# Reshaping a nanobody against an HPt domain protein

The target is an HPt domain-containing protein from Geoalkalibacter.

Target sequence: MSSNTLPPPVDLTDLIEDLGSQKSVISSLIEQFNIDCPRYVRTLNEAICQKDGAKIEKTAHSMKSLLGIFQALQAYALAEEVEQRGRENKFEGIDALAVELNQEVERVQTYLARF

Starting nanobody, numbered sequentially along its chain: QVQLQESGGGLVQAGGSLRLSCAASGSLLGIIGAGWYRQAPGKEREFVAGIILRRVTDYADSVKGRFTISRDNAKNTVYLQMNSLKPEDTAVYYCAVSNKYIGADGFTEEEGYDYWGQGTQVTVSS

Predicted complex (target, then binder):
Amino acid sequence: MSSNTLPPPVDLTDLIEDLGSQKSVISSLIEQFNIDCPRYVRTLNEAICQKDGAKIEKTAHSMKSLLGIFQALQAYALAEEVEQRGRENKFEGIDALAVELNQEVERVQTYLARF
Amino acid sequence: QVQLQESGGGLVQAGGSLRLSCAASGSLLGIIGAGWYRQAPGKEREFVAGIILRRVTDYADSVKGRFTISRDNAKNTVYLQMNSLKPEDTAVYYCAVSNKYIGADGFTEEEGYDYWGQGTQVTVSS
Repeated sequence: MSSNTLPPPVDLTDLIEDLGSQKSVISSLIEQFNIDCPRYVRTLNEAICQKDGAKIEKTAHSMKSLLGIFQALQAYALAEEVEQRGRENKFEGIDALAVELNQEVERVQTYLARF
Repeated sequence: QVQLQESGGGLVQAGGSLRLSCAASGSLLGIIGAGWYRQAPGKEREFVAGIILRRVTDYADSVKGRFTISRDNAKNTVYLQMNSLKPEDTAVYYCAVSNKYIGADGFTEEEGYDYWGQGTQVTVSS
């Protein structure tokens, strides 16, 4: 059974084209992602527990910004759906969606660790 | 050594369009973020639009759906396409860039931008 047939979790083409000669800048972006993204995941989980739609929306929006830097399209799409549900105060099934998002974020972190 | 020069401003009728350009002298390599700000007479300078790298964008609520920020690294240029212009959009528009990450929550903060242009006047008549 194939265990990994998914597309890569990020697309670094634009980042390398724009910043490839400046590896310290790329490293600092990855470092900031590794600091901020786990805190956003925790904040998101707390906001979901409290059914705080505004906080869900704002936290997911911040995650989209970080994920967009690395063109992490699968994680980005999940965060966008979470953001919309927070905006609309629609909490049915949001726990499962957040689990999917957290899993995809972990794929991103694992990939970026090898960069 | 990045210097910024805005262009594309001018007088336009309400409902019209303008495209502002911000040409950078020197290299944009290492520039992480860019933004447009505006200042109307008697008002404080306010955020209009920002872009991180080429694709992460944010906009002031007052311009969402009407303005689009974009970036062309090959031309060392940042753009602001302004459609459906209103008299309230009348202001001096400033381009700003940063060569460091300024965080998603700090994206709109002026202190995060290292280099600023001189500004270009946009006047929207009724």

All structures and binding effects here are computed rather than measured, so they may be mistaken.

## I52P and L53A

Problem: In the binder's CDR2, I52 rests against target I69 and L53 against target L15. What happens with proline and alanine in their places?

Solution: I52P with L53A reduces predicted binding. The model cannot place this mutant reliably, perhaps because hydrophobic contact is lost or proline distorts the loop. The starting design remains the current lead.

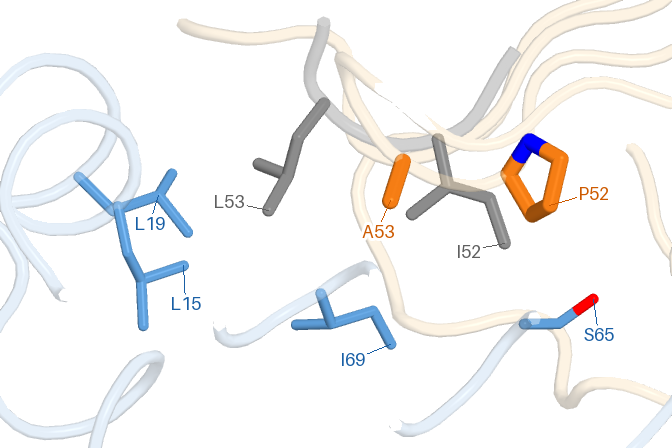
I52P and L53A near target L15, L19, S65 and I69, with old side chains gray, new ones orange and target residues blue. These views use one predicted model apiece and draw its polar contacts as dashes; a bond that most other predictions lack is treated as absent in the text.

## L29F

Problem: Binder L29, in CDR1, lies against target D18. Does an aromatic ring make a difference?

Solution: L29F leaves predicted binding essentially unchanged and is not kept. Phenylalanine meets the same aspartate, which probably offers little to either hydrophobic side chain.

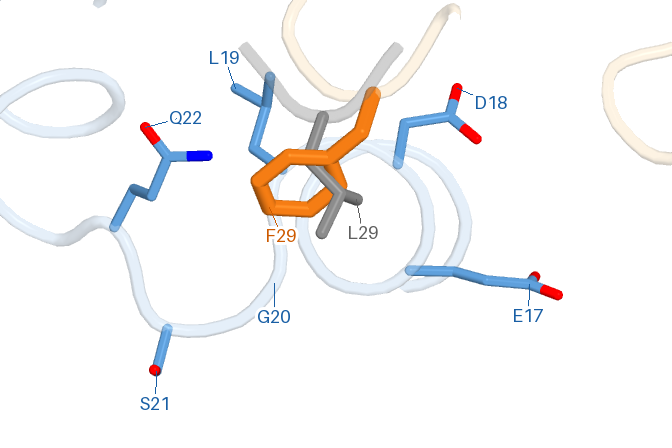
L29F beside the target stretch from E17 to Q22.

## R55E

Problem: R55 in CDR2 forms a salt bridge with target D14 and a hydrogen bond to target Q71. What does reversing its charge do?

Solution: R55E is predicted to be damaging and is dropped. No dependable bound arrangement emerges, but repulsion between the new glutamate and target D14 is a plausible cause.

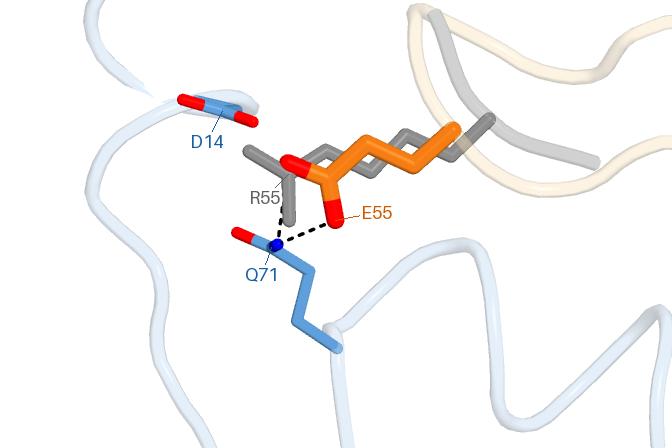
R55E with target D14 and Q71.

## L53Y and R54H

Problem: Binder L53 contacts target L15, while binder R54 forms salt bridges with target D14, E17 and D18. How do tyrosine and histidine compare?

Solution: With L53Y and R54H, the nanobody is less likely to bind, by the model, and both are discarded. Its placement is uncertain, and either added bulk or lost charge could be responsible.

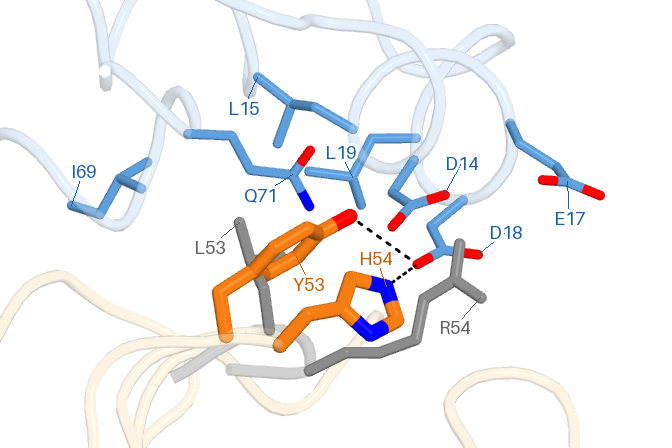
L53Y and R54H among target D14, L15, E17, D18 and I69.

## G30E and A104M

Problem: G30 in CDR1 grazes target D18, L19 and Q22, and A104 in CDR3 touches target S62. What do longer side chains bring?

Solution: G30E with A104M is predicted to be tolerated, without a gain, so neither is kept. E30 reaches target L19, and M104 meets target Y40, S65, L66 and I69. Losses elsewhere, including binder D105's hydrogen bond to target S62, may offset these additions.

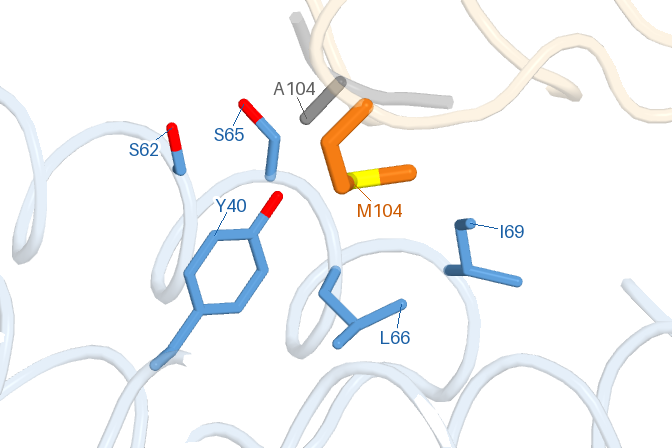
A104M with target Y40, S62, S65, L66 and I69.

## L29R and D105G

Problem: What if binder L29 becomes positively charged and D105 in CDR3 gives up its side chain?

Solution: Predicted binding is about the same with L29R and D105G, and the current lead stands. R29 trades contact with target D18 for a backbone hydrogen bond to target Q22, while G105 loses the hydrogen bond to target S62. The effects may cancel.

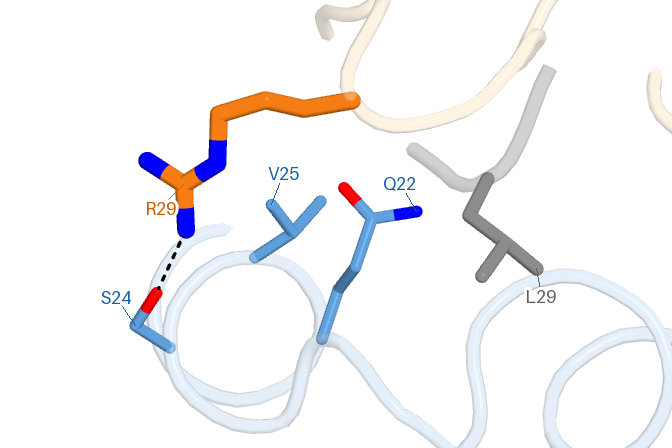
L29R near target Q22, S24 and V25, with the old binder overlaid on the new pose.

## V56L and D58R

Problem: In CDR2, V56 sits against target S65 and G68, and D58 brushes target H61. How do leucine and arginine fare here?

Solution: V56L with D58R lowers predicted binding, so the pair is left behind. The model settles on no clear complex, leaving no contacts to explain the result.

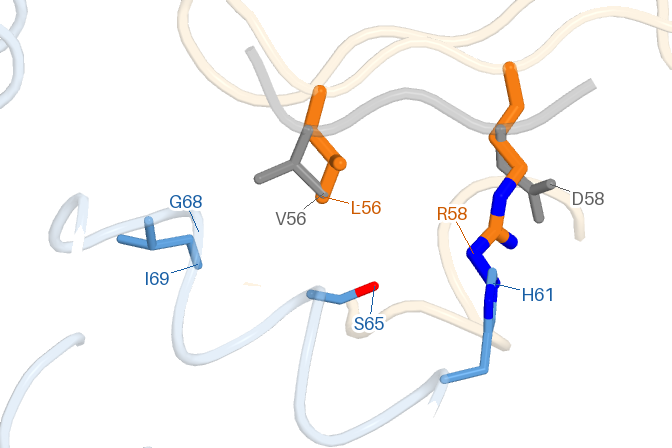
V56L and D58R with target H61, S65, G68 and I69.

## I52A

Problem: What is the effect of shortening binder I52, which contacts target I69?

Solution: I52A makes binding less likely, by the model, and is rejected. The mutant has no trustworthy placement. Because this change comes alone, it suggests that isoleucine's hydrophobic bulk matters here.

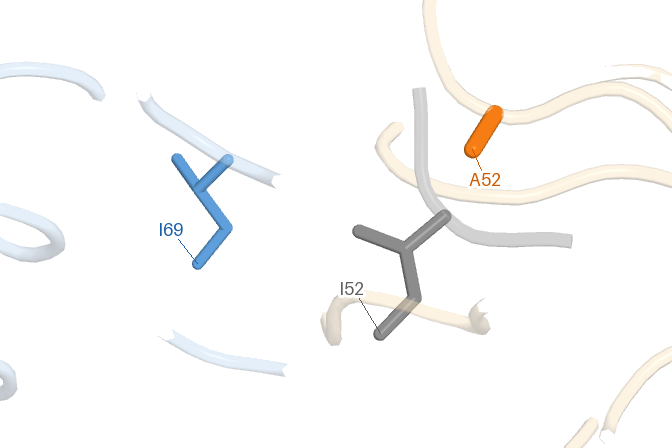
I52A beside target I69.

## G106L

Problem: G106 in CDR3 has no consistent contact with the target. What does leucine do there?

Solution: G106L greatly improves predicted binding, and this mutant becomes the current lead. L106 lies against target I69 and makes a backbone hydrogen bond to target S65. Binder I32 also reaches I69, though binder R54, R55 and N73 lose some polar contacts. Fuller burial of hydrophobic I69 plausibly outweighs those losses.

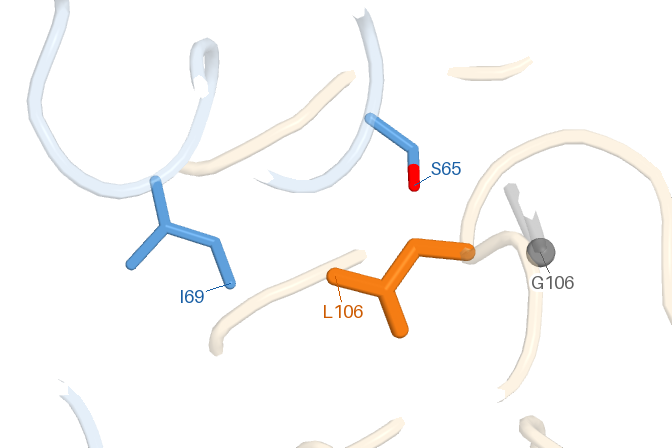
G106L with target S65 and I69, the old binder superimposed on the new pose.

## G103L

Problem: Nearby in CDR3, G103 skims target D36 and Y40. How does the same swap play out here?

Solution: G103L is predicted to be very damaging and is dropped. The leucine only grazes target Q32 and L66, while binder Y101 loses target L66 and I69, and binder I32 also loses I69. The loop may need glycine's small size or flexibility to position Y101.

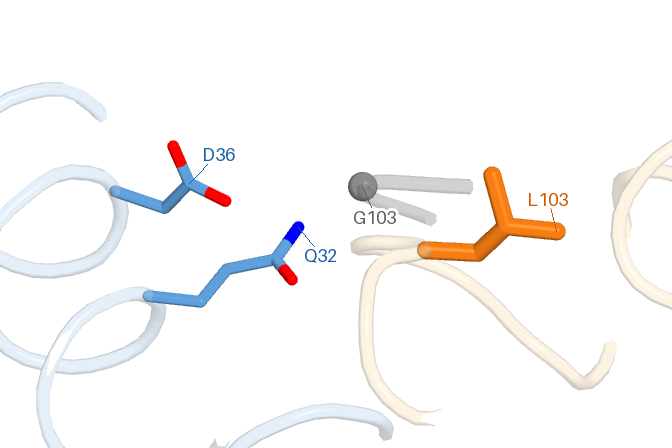
G103L near target Q32 and D36.

## R54H

Problem: In the current lead, R54 forms salt bridges with target E17 and D18. What happens with histidine as the only change?

Solution: R54H sharply reduces predicted binding, so arginine stays. Histidine touches target D14 and hydrogen bonds to D18, but the salt bridges vanish, and binder D105 loses contacts too. A shorter, mostly neutral side chain seems a poor match for this acidic patch.

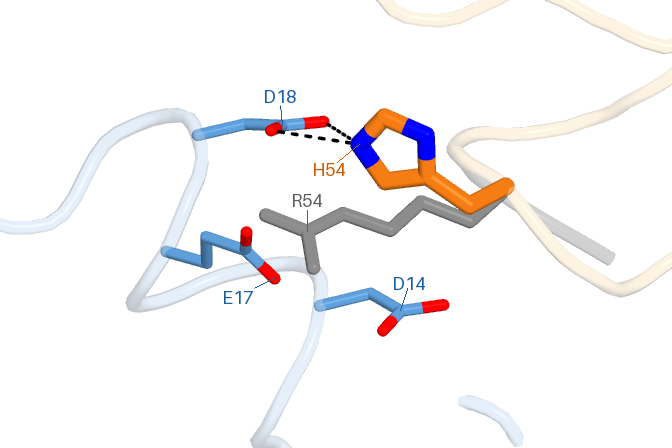
R54H with target D14, E17 and D18.

## F107Y

Problem: F107 in CDR3 nestles against target H61, S65 and Y76. Does adding a hydroxyl matter?

Solution: The F107Y mutant is far less likely to bind, by the model, and is set aside. Tyrosine holds no stable target contact, and binder I32, I52 and L53 lose the packing gained with G106L. The site may lack room for the hydroxyl.

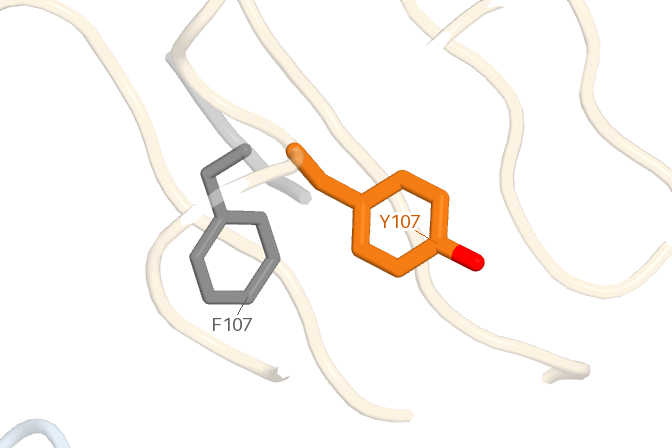
F107Y with the old binder overlaid on the new pose and no target residue close enough to draw.

## L53V

Problem: Binder L53 now contacts target D14, L15 and I69. How does the shorter, beta-branched valine compare?

Solution: L53V is predicted to be advantageous and joins G106L in the current lead. Valine keeps the same partners, so its own contacts do not explain the gain. A subtle reseating might: binder N73 regains a hydrogen bond to target D18 and binder Y101 packs against target D36, although binder I32 leaves target I69.

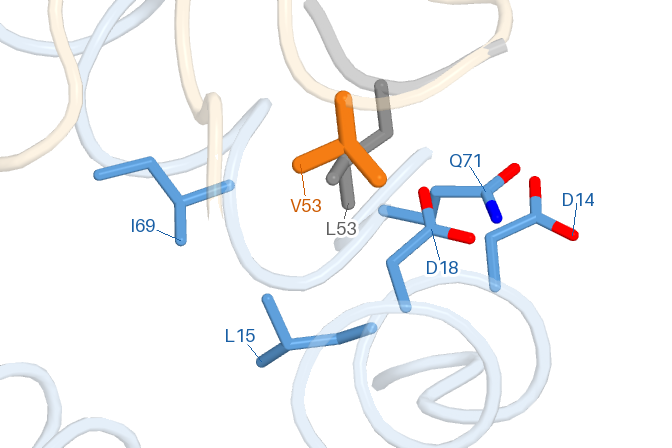
L53V among target D14, L15, D18, I69 and Q71.

## T57Y and D105T

Problem: T57 in CDR2 just reaches target Y76, while binder D105 hydrogen bonds to target H61 and S62. What follows from tyrosine at 57 and threonine at 105?

Solution: Predicted binding is much reduced by T57Y with D105T, and neither is kept. Y57 makes only glancing contact, and T105 touches target S62 without aspartate's hydrogen bonds. Binder R55 also loses its salt bridge to target D14. These polar losses probably contribute, but the two changes cannot be separated.

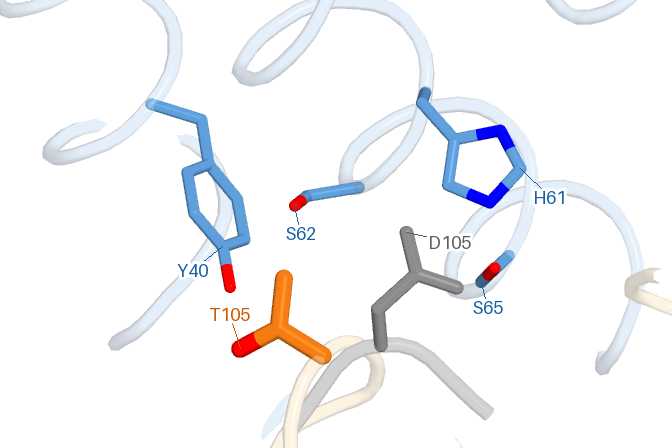
D105T with target Y40, H61, S62 and S65.

## Y101N and F107S

Problem: In CDR3, Y101 contacts target Q32, D36, Y40, L66 and I69, and F107 contacts target H61, S65 and Y76. What if both become small and polar?

Solution: Together, Y101N and F107S are predicted to be severely damaging, leaving the current lead in place. Neither new residue engages the target steadily, and the nanobody shifts. One or both rings likely anchor the loop.

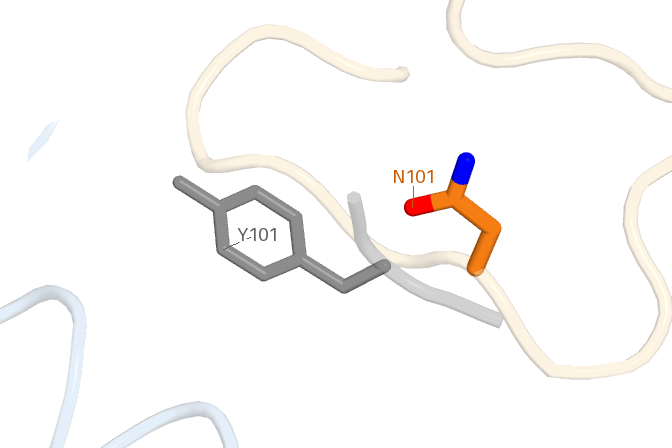
Y101N with the old binder superimposed on the new pose and no target residue within drawing range.

## G30Y and A104G

Problem: Binder G30 lightly touches target D18, L19 and Q22, as binder A104 does target S65. What comes of adding a ring at 30 and removing a methyl at 104?

Solution: G30Y with A104G improves predicted binding, and both are carried forward. Y30 spreads over target L19, Q22 and V25, while G104 makes a backbone hydrogen bond to target Y40. Binder L106 also packs against target S65, though binder N73 loses its bond to target D18. Added hydrophobic cover, a closer loop fit or both could explain the gain.

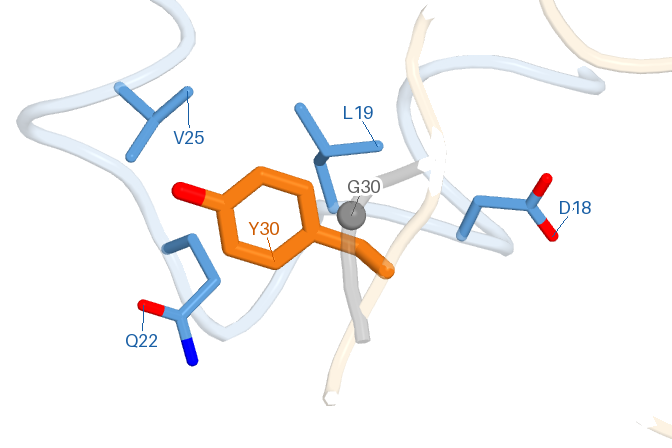
G30Y with target D18, L19, Q22 and V25.

## The design with G30Y, L53V, A104G and G106L

The best design carries these four changes and is far more likely to bind than the start, by the model.

Final sequence: QVQLQESGGGLVQAGGSLRLSCAASGSLLYIIGAGWYRQAPGKEREFVAGIIVRRVTDYADSVKGRFTISRDNAKNTVYLQMNSLKPEDTAVYYCAVSNKYIGGDLFTEEEGYDYWGQGTQVTVSS

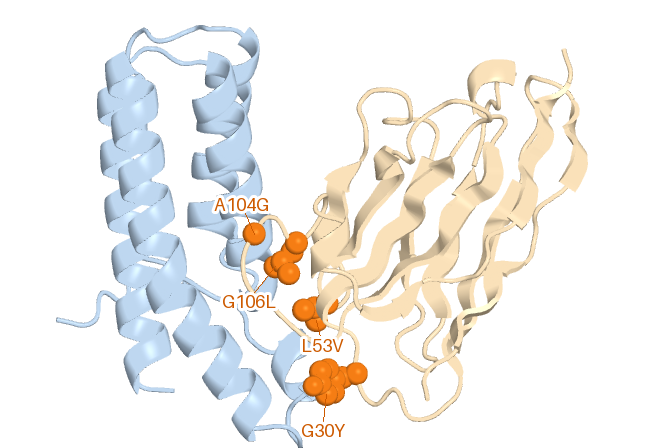
The whole final complex, with the target pale blue, the binder pale orange and side chains that differ from the start as orange spheres.

## What this target wants from a binder

The predictions favor hydrophobic cover around target I69, supplied by binder I52, V53 and L106, with leucine at 106 giving the largest step. They also favor arginines at binder 54 and 55, facing acidic target D14, E17 and D18.

In CDR3, the preferred arrangement has Y101 against target Q32, D36 and L66, D105 hydrogen bonding to target H61 and S62, and phenylalanine at 107. Evidence for 101 and 105 comes from paired changes, and a pair removing D105 is tolerated in the starting design. Binder Y30 and G104 are likewise supported only together.

The model argues against alanine at binder 52, histidine at 54, glutamate at 55, leucine at 103 and tyrosine at 107. Extra bulk seems to help predicted binding only where it reaches the target without unseating the residues that carry the interface.